Researcher: This site on a peptidyl-prolyl cis-trans isomerase from Gammaproteobacteria mixes charged side chains, exposed backbone and nonpolar patches. A binder has to cover the greasy parts while compensating any polar groups it takes out of water.

The target sequence is: MAKGKTKKTSKGSAGANRKNTEEFLTRYQNKNDVVTLDSGLMYRIIEDADGQFATFDDTVVVNQRILLADGTCIADTYKAGLPDEFTIAEAIPGLQEGLLLMALGSRYEFVIPPELAWGKKGNGSKIGPNAVMQIDLRLMKITQ

The starting design, a 94-residue minibinder, is: SRERVREVTERGKRYVRENGDGLDEETLEELRELARSISADEFQKVAAEIKRAARREAEREGVSDREIERRERELKRQLREILQPMIEELLRPQ

Predicted starting complex, target first:
């Protein structure tokens, strides 16, 4: 089966995307070792570590792979070997919360519901309305 | 287009094989132009190919590990400047 690619930003109704997101979240919530937080953020620990923890105002360096609900990969810094660097406060709320859970050196998989990311509106052409994001993320460095 | 992606990738690979220390401004501008028309994931594949070509050539030349690291550091800096805004758009509100 060939995977359809090349989609315009117009991808179906907000209602259809909402349904797909709810199905994805339900399936993910039921996987082994998944934790669902009160905020709706879900995560699984891929690799634990004993390092220090970041604070909200810290700058971090991460590798990450970002997938949409249909498995489409929209970014993968592991592949290029070009980690992302940003202050935690700058990120979408789900990633803000998620990063604070991680010890330096750990690798987590996050599933971020649209309410903790781009919501009903999306972010233009890249992330559609009501989109869930799955992010495999390794915390590589904390810079204070 | 796929043909343009391949052309720019191969030019970048050729440049790093022939010159060994980063990309020149002409090649960087072509990469910037390409980046405007492709996804962050696609650009990361291009960047990975160029980095791999540079490392393979440095190893083939027998340069020291310290020189390999220095070359990789400069190339990473150049590619990151192009990639960073593409990733920022996905995860960080304006």
């Amino acid at each position: 089966m060939a995977k359809g690619k090349t989609k315009k930003t117009s991808k179906g109704s907000a209602g259809a995307n909402r349904k797909n997101t709810e199905e994805f979240l339900t399936r993910y919530q039921n996987k082994n070792d998944v934790v669902t937080l009160d905020s709706g953020l879900m995560y699984r620990i891929i690799e634990d570590a004993d390092g220090q923890f970041a604070t909200f105002d810290d700058t971090v360096v991460v590798n990450q792979r970002i997938l949409l609900a249909d498995g489409t990969c929209i970014a993968d810094t592991y592949k290029a070997g070009l980690p992302d660097e940003f202050t935690i406060a700058e990120a979408i709320p789900g990633l803000q919360e998620g990063l604070l859970l991680m010890a330096l050196g750990s690798r987590y998989e996050f599933v971020i519901p649209p309410e903790l990311a781009w919501g009903k509106k999306g972010n233009g052409s890249k992330i559609g309305p009501n989109a869930v994001m799955q992010i495999d993320l390794r915390l590589m460095k904390i810079t204070q | 287009s796929r043909e343009r992606v391949r052309e720019v990738t191969e030019r970048g690979k050729r440049y790093v094989r022939e010159n060994g220390d980063g990309l020149d401004e002409e090649t960087l501008e072509e990469l910037r132009e390409l980046a405007r028309s492709i996804s962050a994931d696609e650009f990361q594949k291009v960047a990975a190919e160029i980095k791999r070509a540079a490392r393979r050539e440095a190893e083939r030349e027998g340069v020291s590990d310290r020189e390999i690291e220095r070359r990789e550091r400069e190339l990473k800096r150049q590619l990151r400047e192009i990639l960073q805004p593409m990733i920022e758009e996905l995860l960080r509100p304006q």

Modeller: The structures here are computed, and every effect on binding is a prediction drawn from them, not a measurement. Each design is compared with the parent, meaning the best design so far. The starting design has no reliably placed binding pose.

Researcher: What does K45->D, in the binder's helix 3, do?

Modeller: The predicted effect is positive, and this design becomes the parent. D45 forms a salt bridge with target K79. There are no trustworthy earlier contacts to compare, but swapping lysine for an acid plausibly turns repulsion into attraction.

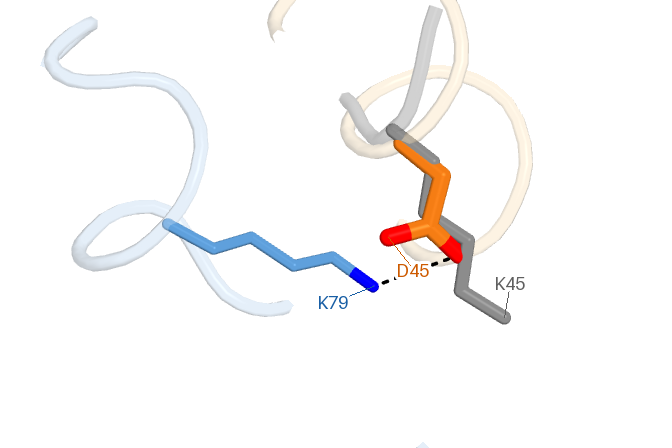
K45->D beside target K79, with the old side chain gray, the new one orange and target residues blue. The close-ups each come from a single predicted structure, whose polar contacts are dashed; the discussion ignores those that don't recur across predictions.

Researcher: And Q44->S, next door?

Modeller: It is predicted to stabilize the complex greatly, and is carried forward. Glutamine hydrogen-bonds to the backbone of target D76 and lies against D76, K79 and A80. Serine keeps that bond and the K79 contact with less bulk, which may let the helix sit more comfortably.

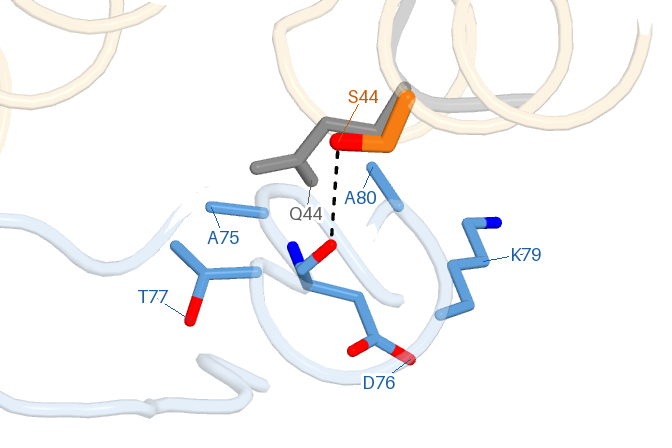
Q44->S with target A75, D76, T77, K79 and A80.

Researcher: How does D41->P, a turn earlier in that helix, fare?

Modeller: The design is far less likely to bind, by the model. D41 pairs its backbone with that of target I74, and holds target K79 through a salt bridge and a backbone hydrogen bond. Proline still touches target C73, I74 and A75 but loses those polar links, as might be expected without a charge or an amide hydrogen.

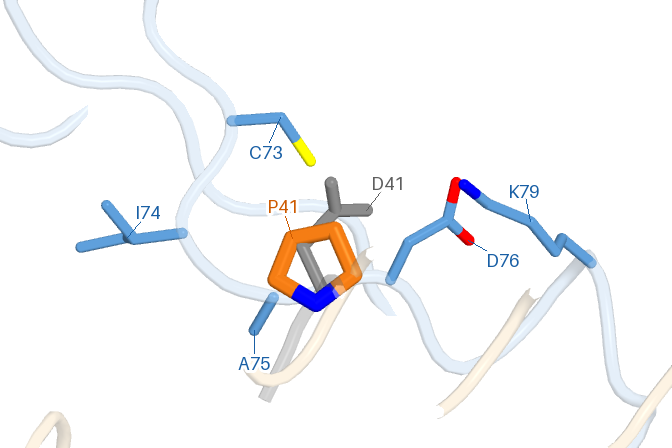
D41->P with target C73, I74, A75, D76 and K79.

Researcher: What about R92->P, in the loop after the binder's helix 4?

Modeller: The predicted effect is strongly negative. Contact with target E90 gives way to contact with W118. Nearby, binder L91 loses its backbone hydrogen bond with target I92, binder P93 leaves I92, and binder E89 loses a hydrogen bond to target S125. Proline's ring probably distorts this whole stretch.

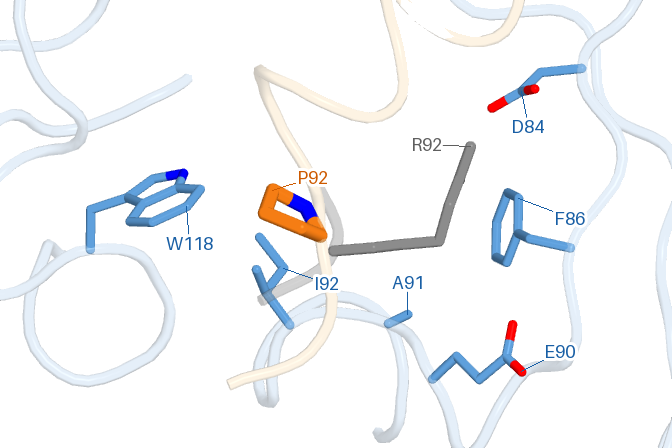
R92->P with target F86, E90, A91, I92 and W118.

Researcher: Back in helix 3, what comes of D41->I?

Modeller: It is predicted to destabilize the complex greatly. Isoleucine rests against target C73 through D76, but aspartate's bonds to I74 and K79 disappear. Binder S44 and D45 also stop packing against K79, suggesting that D41 helps position that lysine for its neighbours.

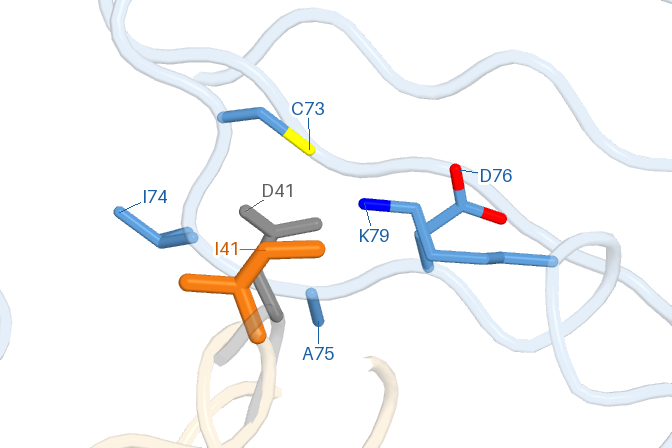
D41->I with target C73 through D76 and K79.

Researcher: And D41->Y?

Modeller: By the model, binding is much less likely. Tyrosine preserves the backbone pairing with target I74 and even hydrogen-bonds to K79, but gives up the salt bridge and the A75 contact. A neutral hydrogen bond appears to be a poor substitute for the charge.

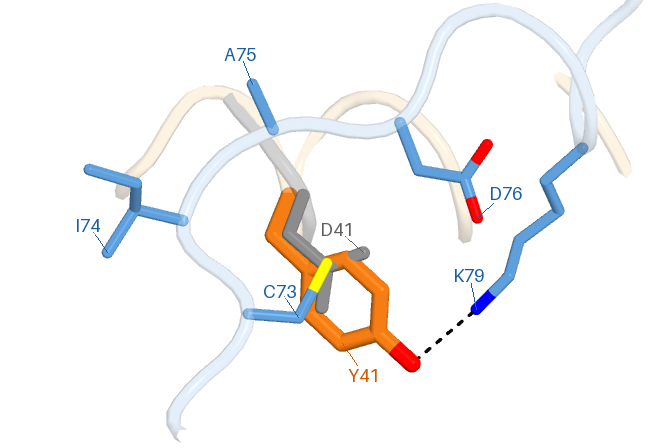
D41->Y with target C73 through D76 and K79.

Researcher: What does D41->V give?

Modeller: A negative predicted effect, though milder than the other replacements here. Valine stays against target C73, I74 and A75 without the bonds to I74 and K79. Binder S44 loses touch with target K79, while binder A48 reaches target A80. Every replacement loses the salt bridge, a likely common cause, but the contacts don't explain why valine costs less.

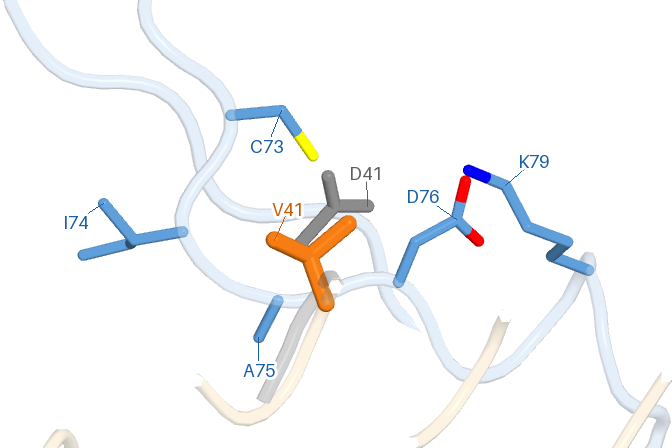
D41->V with target C73 through D76 and K79.

Researcher: How about K76->R, in the binder's helix 4?

Modeller: The predicted effect is neutral, so the parent stays. Both long, positive side chains lean on target L82. Binder K51 gains a hydrogen bond to the backbone of target G81, with no evident benefit.

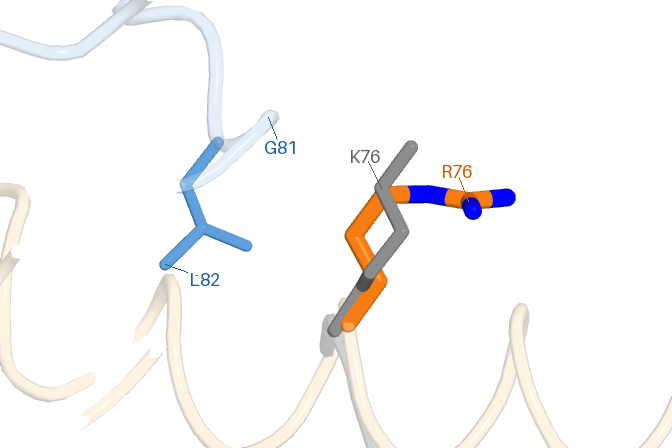
K76->R with target G81 and L82.

Researcher: What happens with I38->L, in the binder loop before helix 3?

Modeller: The design is about as likely to bind as the parent, by the model, and is not kept. Isoleucine and leucine are alike in size and greasiness, and each only grazes target K126.

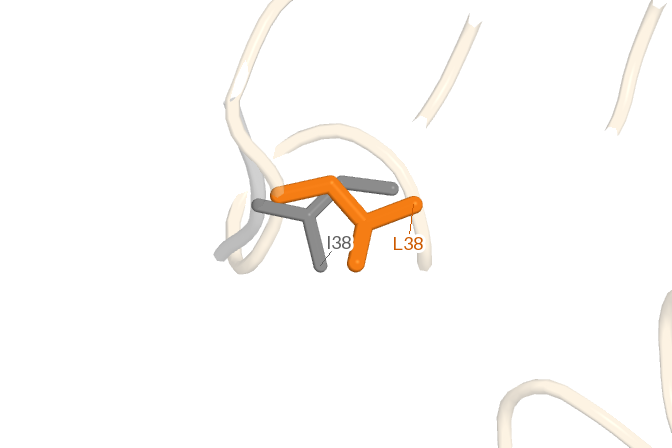
I38->L, with no target residue near enough to be drawn.

Researcher: And I38->N?

Modeller: That is predicted to destabilize the complex severely. Asparagine also just brushes target K126, and binder I87 gains contact with target D84, so the contacts don't account for it. Since leucine is tolerated, a nonpolar residue here may support the binder's own fold.

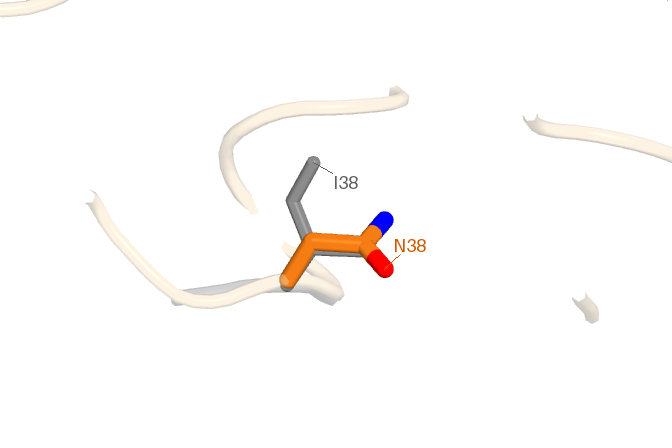
I38->N, with no target residue within drawing range.

Researcher: What is the effect of S44->Y in helix 3?

Modeller: Strongly negative, in the prediction. Tyrosine spreads over target A75, D76, T77, K79 and A80, but loses serine's hydrogen bond to the D76 backbone. Binder A40 and D41 come off target A75, and binder E89 loses its bond to target S125. The ring seems to wedge the helix away, despite touching more of the target itself.

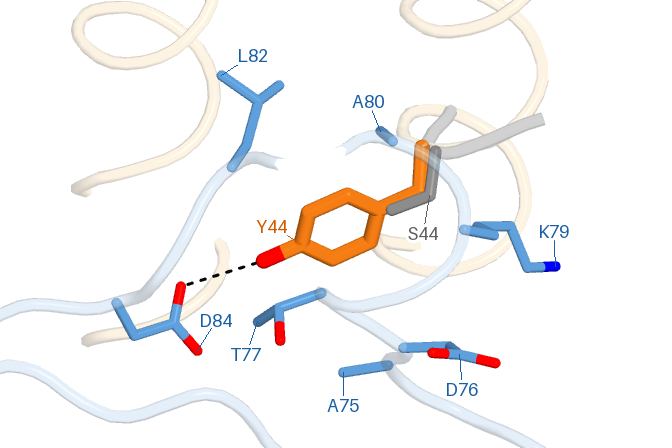
S44->Y with target A75, D76, T77, K79, A80, L82 and D84.

Researcher: What about Q84->I, in helix 4?

Modeller: The model makes this design far less likely to bind. The parent's glutamine hydrogen-bonds to the backbone of target E85. With isoleucine the binder can no longer be placed reliably, so there are no new contacts to interpret. A branched, nonpolar side chain may be unwelcome beside this acidic strand.

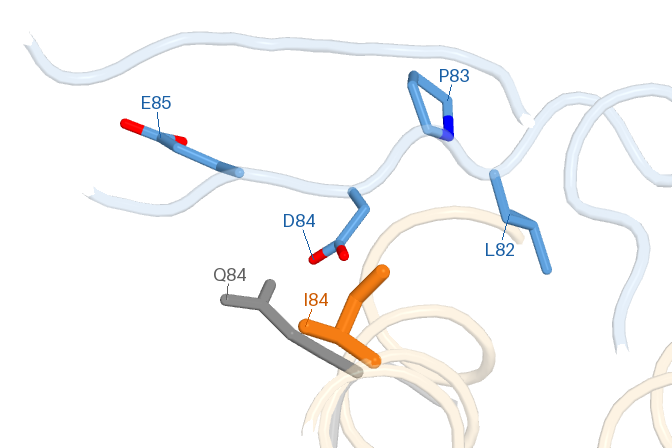
Q84->I with target L82, P83, D84 and E85.

Researcher: And L79->Y, in the same helix?

Modeller: A large destabilization is predicted. Leucine only skims target L82, and tyrosine finds no consistent partner. The binder shifts: its A35 and I38 make backbone hydrogen bonds to target K126, and its A40 pairs with target C73, while D41 loses its hold on target I74 and A75. Perhaps the larger ring disturbs how the binder's helices fit together.

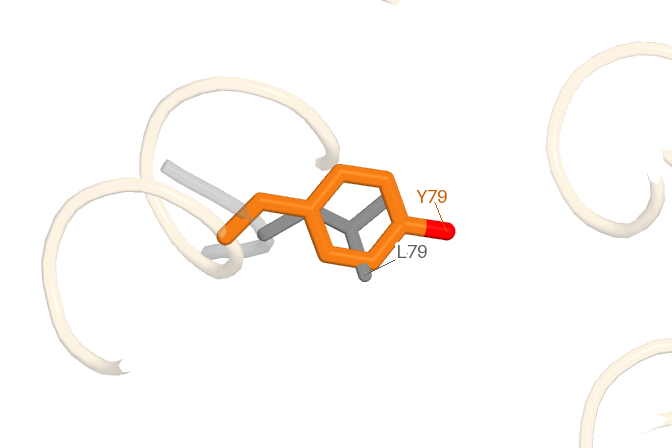
L79->Y, with the old binder laid onto the new pose and no target residue close enough to draw.

Researcher: How does I87->L, further along helix 4, turn out?

Modeller: It is predicted to stabilize the complex, and joins D45 and S44 in the parent. Isoleucine makes only glancing contact with target Q64, A75, T77 and D84, whereas leucine settles against T77 and D84. Binder A48 also gains contact with target A80, and binder R92 with target A91. Moving the branch point away from the backbone probably improves the fit, and leucine generally suits a helix better.

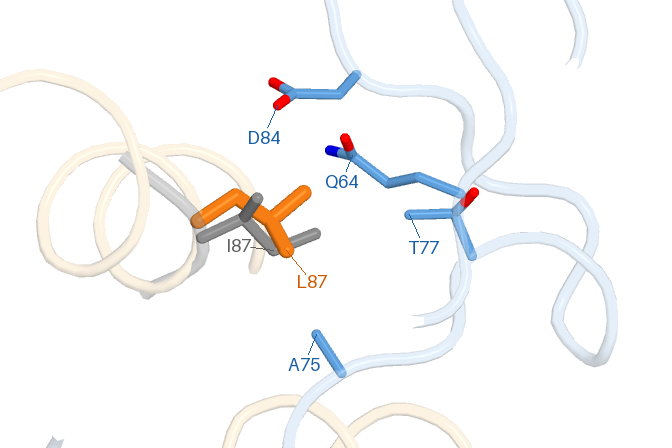
I87->L with target Q64, A75, T77 and D84.

Researcher: What does L91->F do at the end of that helix?

Modeller: Its predicted effect is negative. Leucine nestles against target I66 and L95. Phenylalanine keeps L95 and the backbone bond with target I92, but trades I66 for Q64, F86 and I92. Binder L90 takes up the I66 contact, and binder R92 leaves target A91 while gaining a salt bridge with E90. The ring may be too large to sit as leucine does.

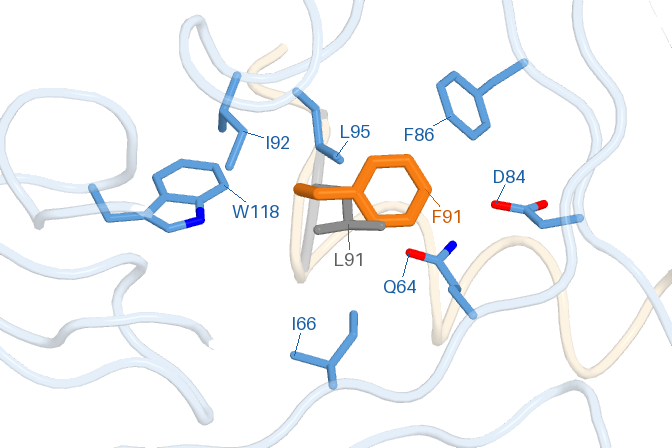
L91->F with target Q64, I66, F86, I92 and L95.

Researcher: And Q84->R, also in helix 4?

Modeller: Predicted stability is essentially unchanged, and glutamine stays. In this parent it hydrogen-bonds to target D84 and the E85 backbone. Arginine holds no lasting contact, and binder R92 slips off target A91. Those hydrogen bonds therefore look dispensable, and isoleucine's penalty more likely reflects its shape or lack of polarity.

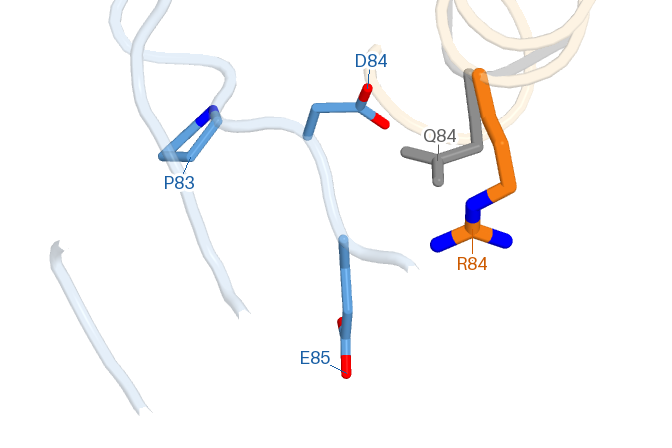
Q84->R with target P83, D84 and E85.

Researcher: What about R92->L, in the loop beyond?

Modeller: The predicted effect is neutral, and the change is not carried forward. Leucine covers target F86, E90 and A91 as arginine does in this parent, but without the salt bridge to target D84. Binder P93 gains contact with target A91, while binder R80 loses its salt bridge with target E85. Charge seems optional at 92, which supports backbone distortion as the problem with proline.

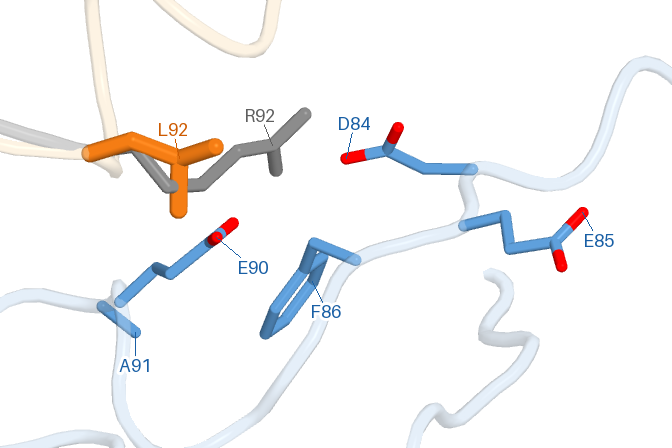
R92->L with target D84, E85, F86, E90 and A91.

Researcher: How does S44->Y behave with L87 in the parent?

Modeller: Again the design is much less likely to bind, by the model. Tyrosine meets target D76, T77 and K79, but the hydrogen bond to the D76 backbone goes, and binder A40 and D41 again lose target A75. The same pattern in both parents points to a lack of room.

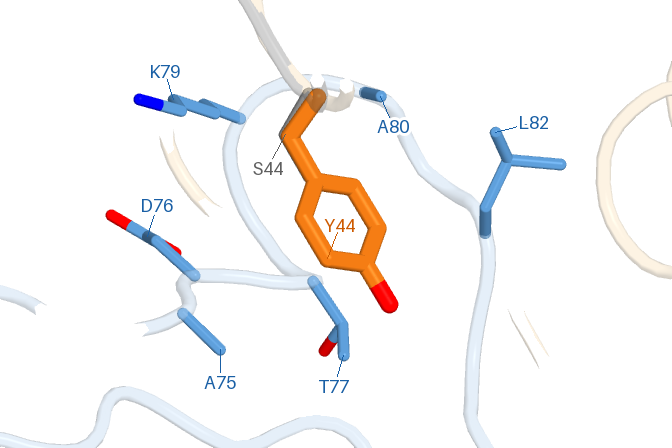
S44->Y with target A75, D76, T77, K79, A80 and L82.

Researcher: Which design is best overall?

Modeller: The one combining K45->D, Q44->S and I87->L. By the model it is far more likely to bind than the start, and its interface is predicted with confidence.

Its sequence is: SRERVREVTERGKRYVRENGDGLDEETLEELRELARSISADEFSDVAAEIKRAARREAEREGVSDREIERRERELKRQLREILQPMLEELLRPQ

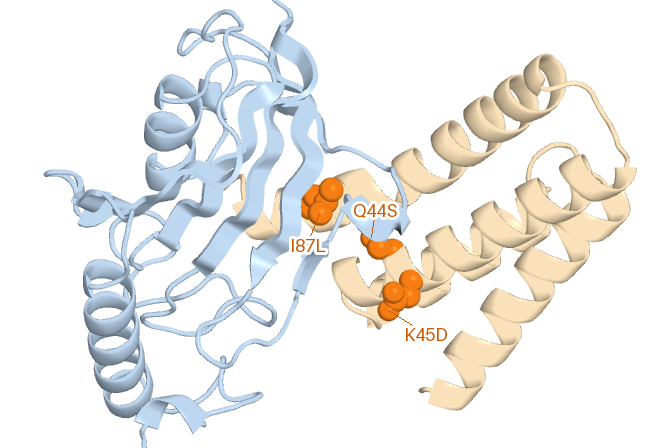
The whole final complex, with the target pale blue, the binder pale orange and the changed side chains S44, D45 and L87 as orange spheres.

Researcher: So what does this target want from a binder?

Modeller: On helix 3, the predictions favor aspartates at 41 and 45, both paired with target K79, with the backbone of 41 bonded to target I74. Between them, position 44 does best with a small side chain that can hydrogen-bond to the target's D76 backbone.

On helix 4, they favor leucine at 87, against target T77 and D84, and at 91, against target I66 and L95 with its backbone bonded to I92. Binder L90 and P93 extend the nonpolar contact, though neither is varied here. There is some latitude elsewhere in the binder: lysine or arginine at 76, glutamine or arginine at 84, arginine or leucine at 92, and isoleucine or leucine at 38.

The predictions argue against removing the acid at 41, and against lysine at 45, tyrosine at 44, phenylalanine at 91, isoleucine at 84 and proline at 92. They also disfavor asparagine at 38 and tyrosine at 79, so even positions with little target contact are best kept aliphatic in those two places.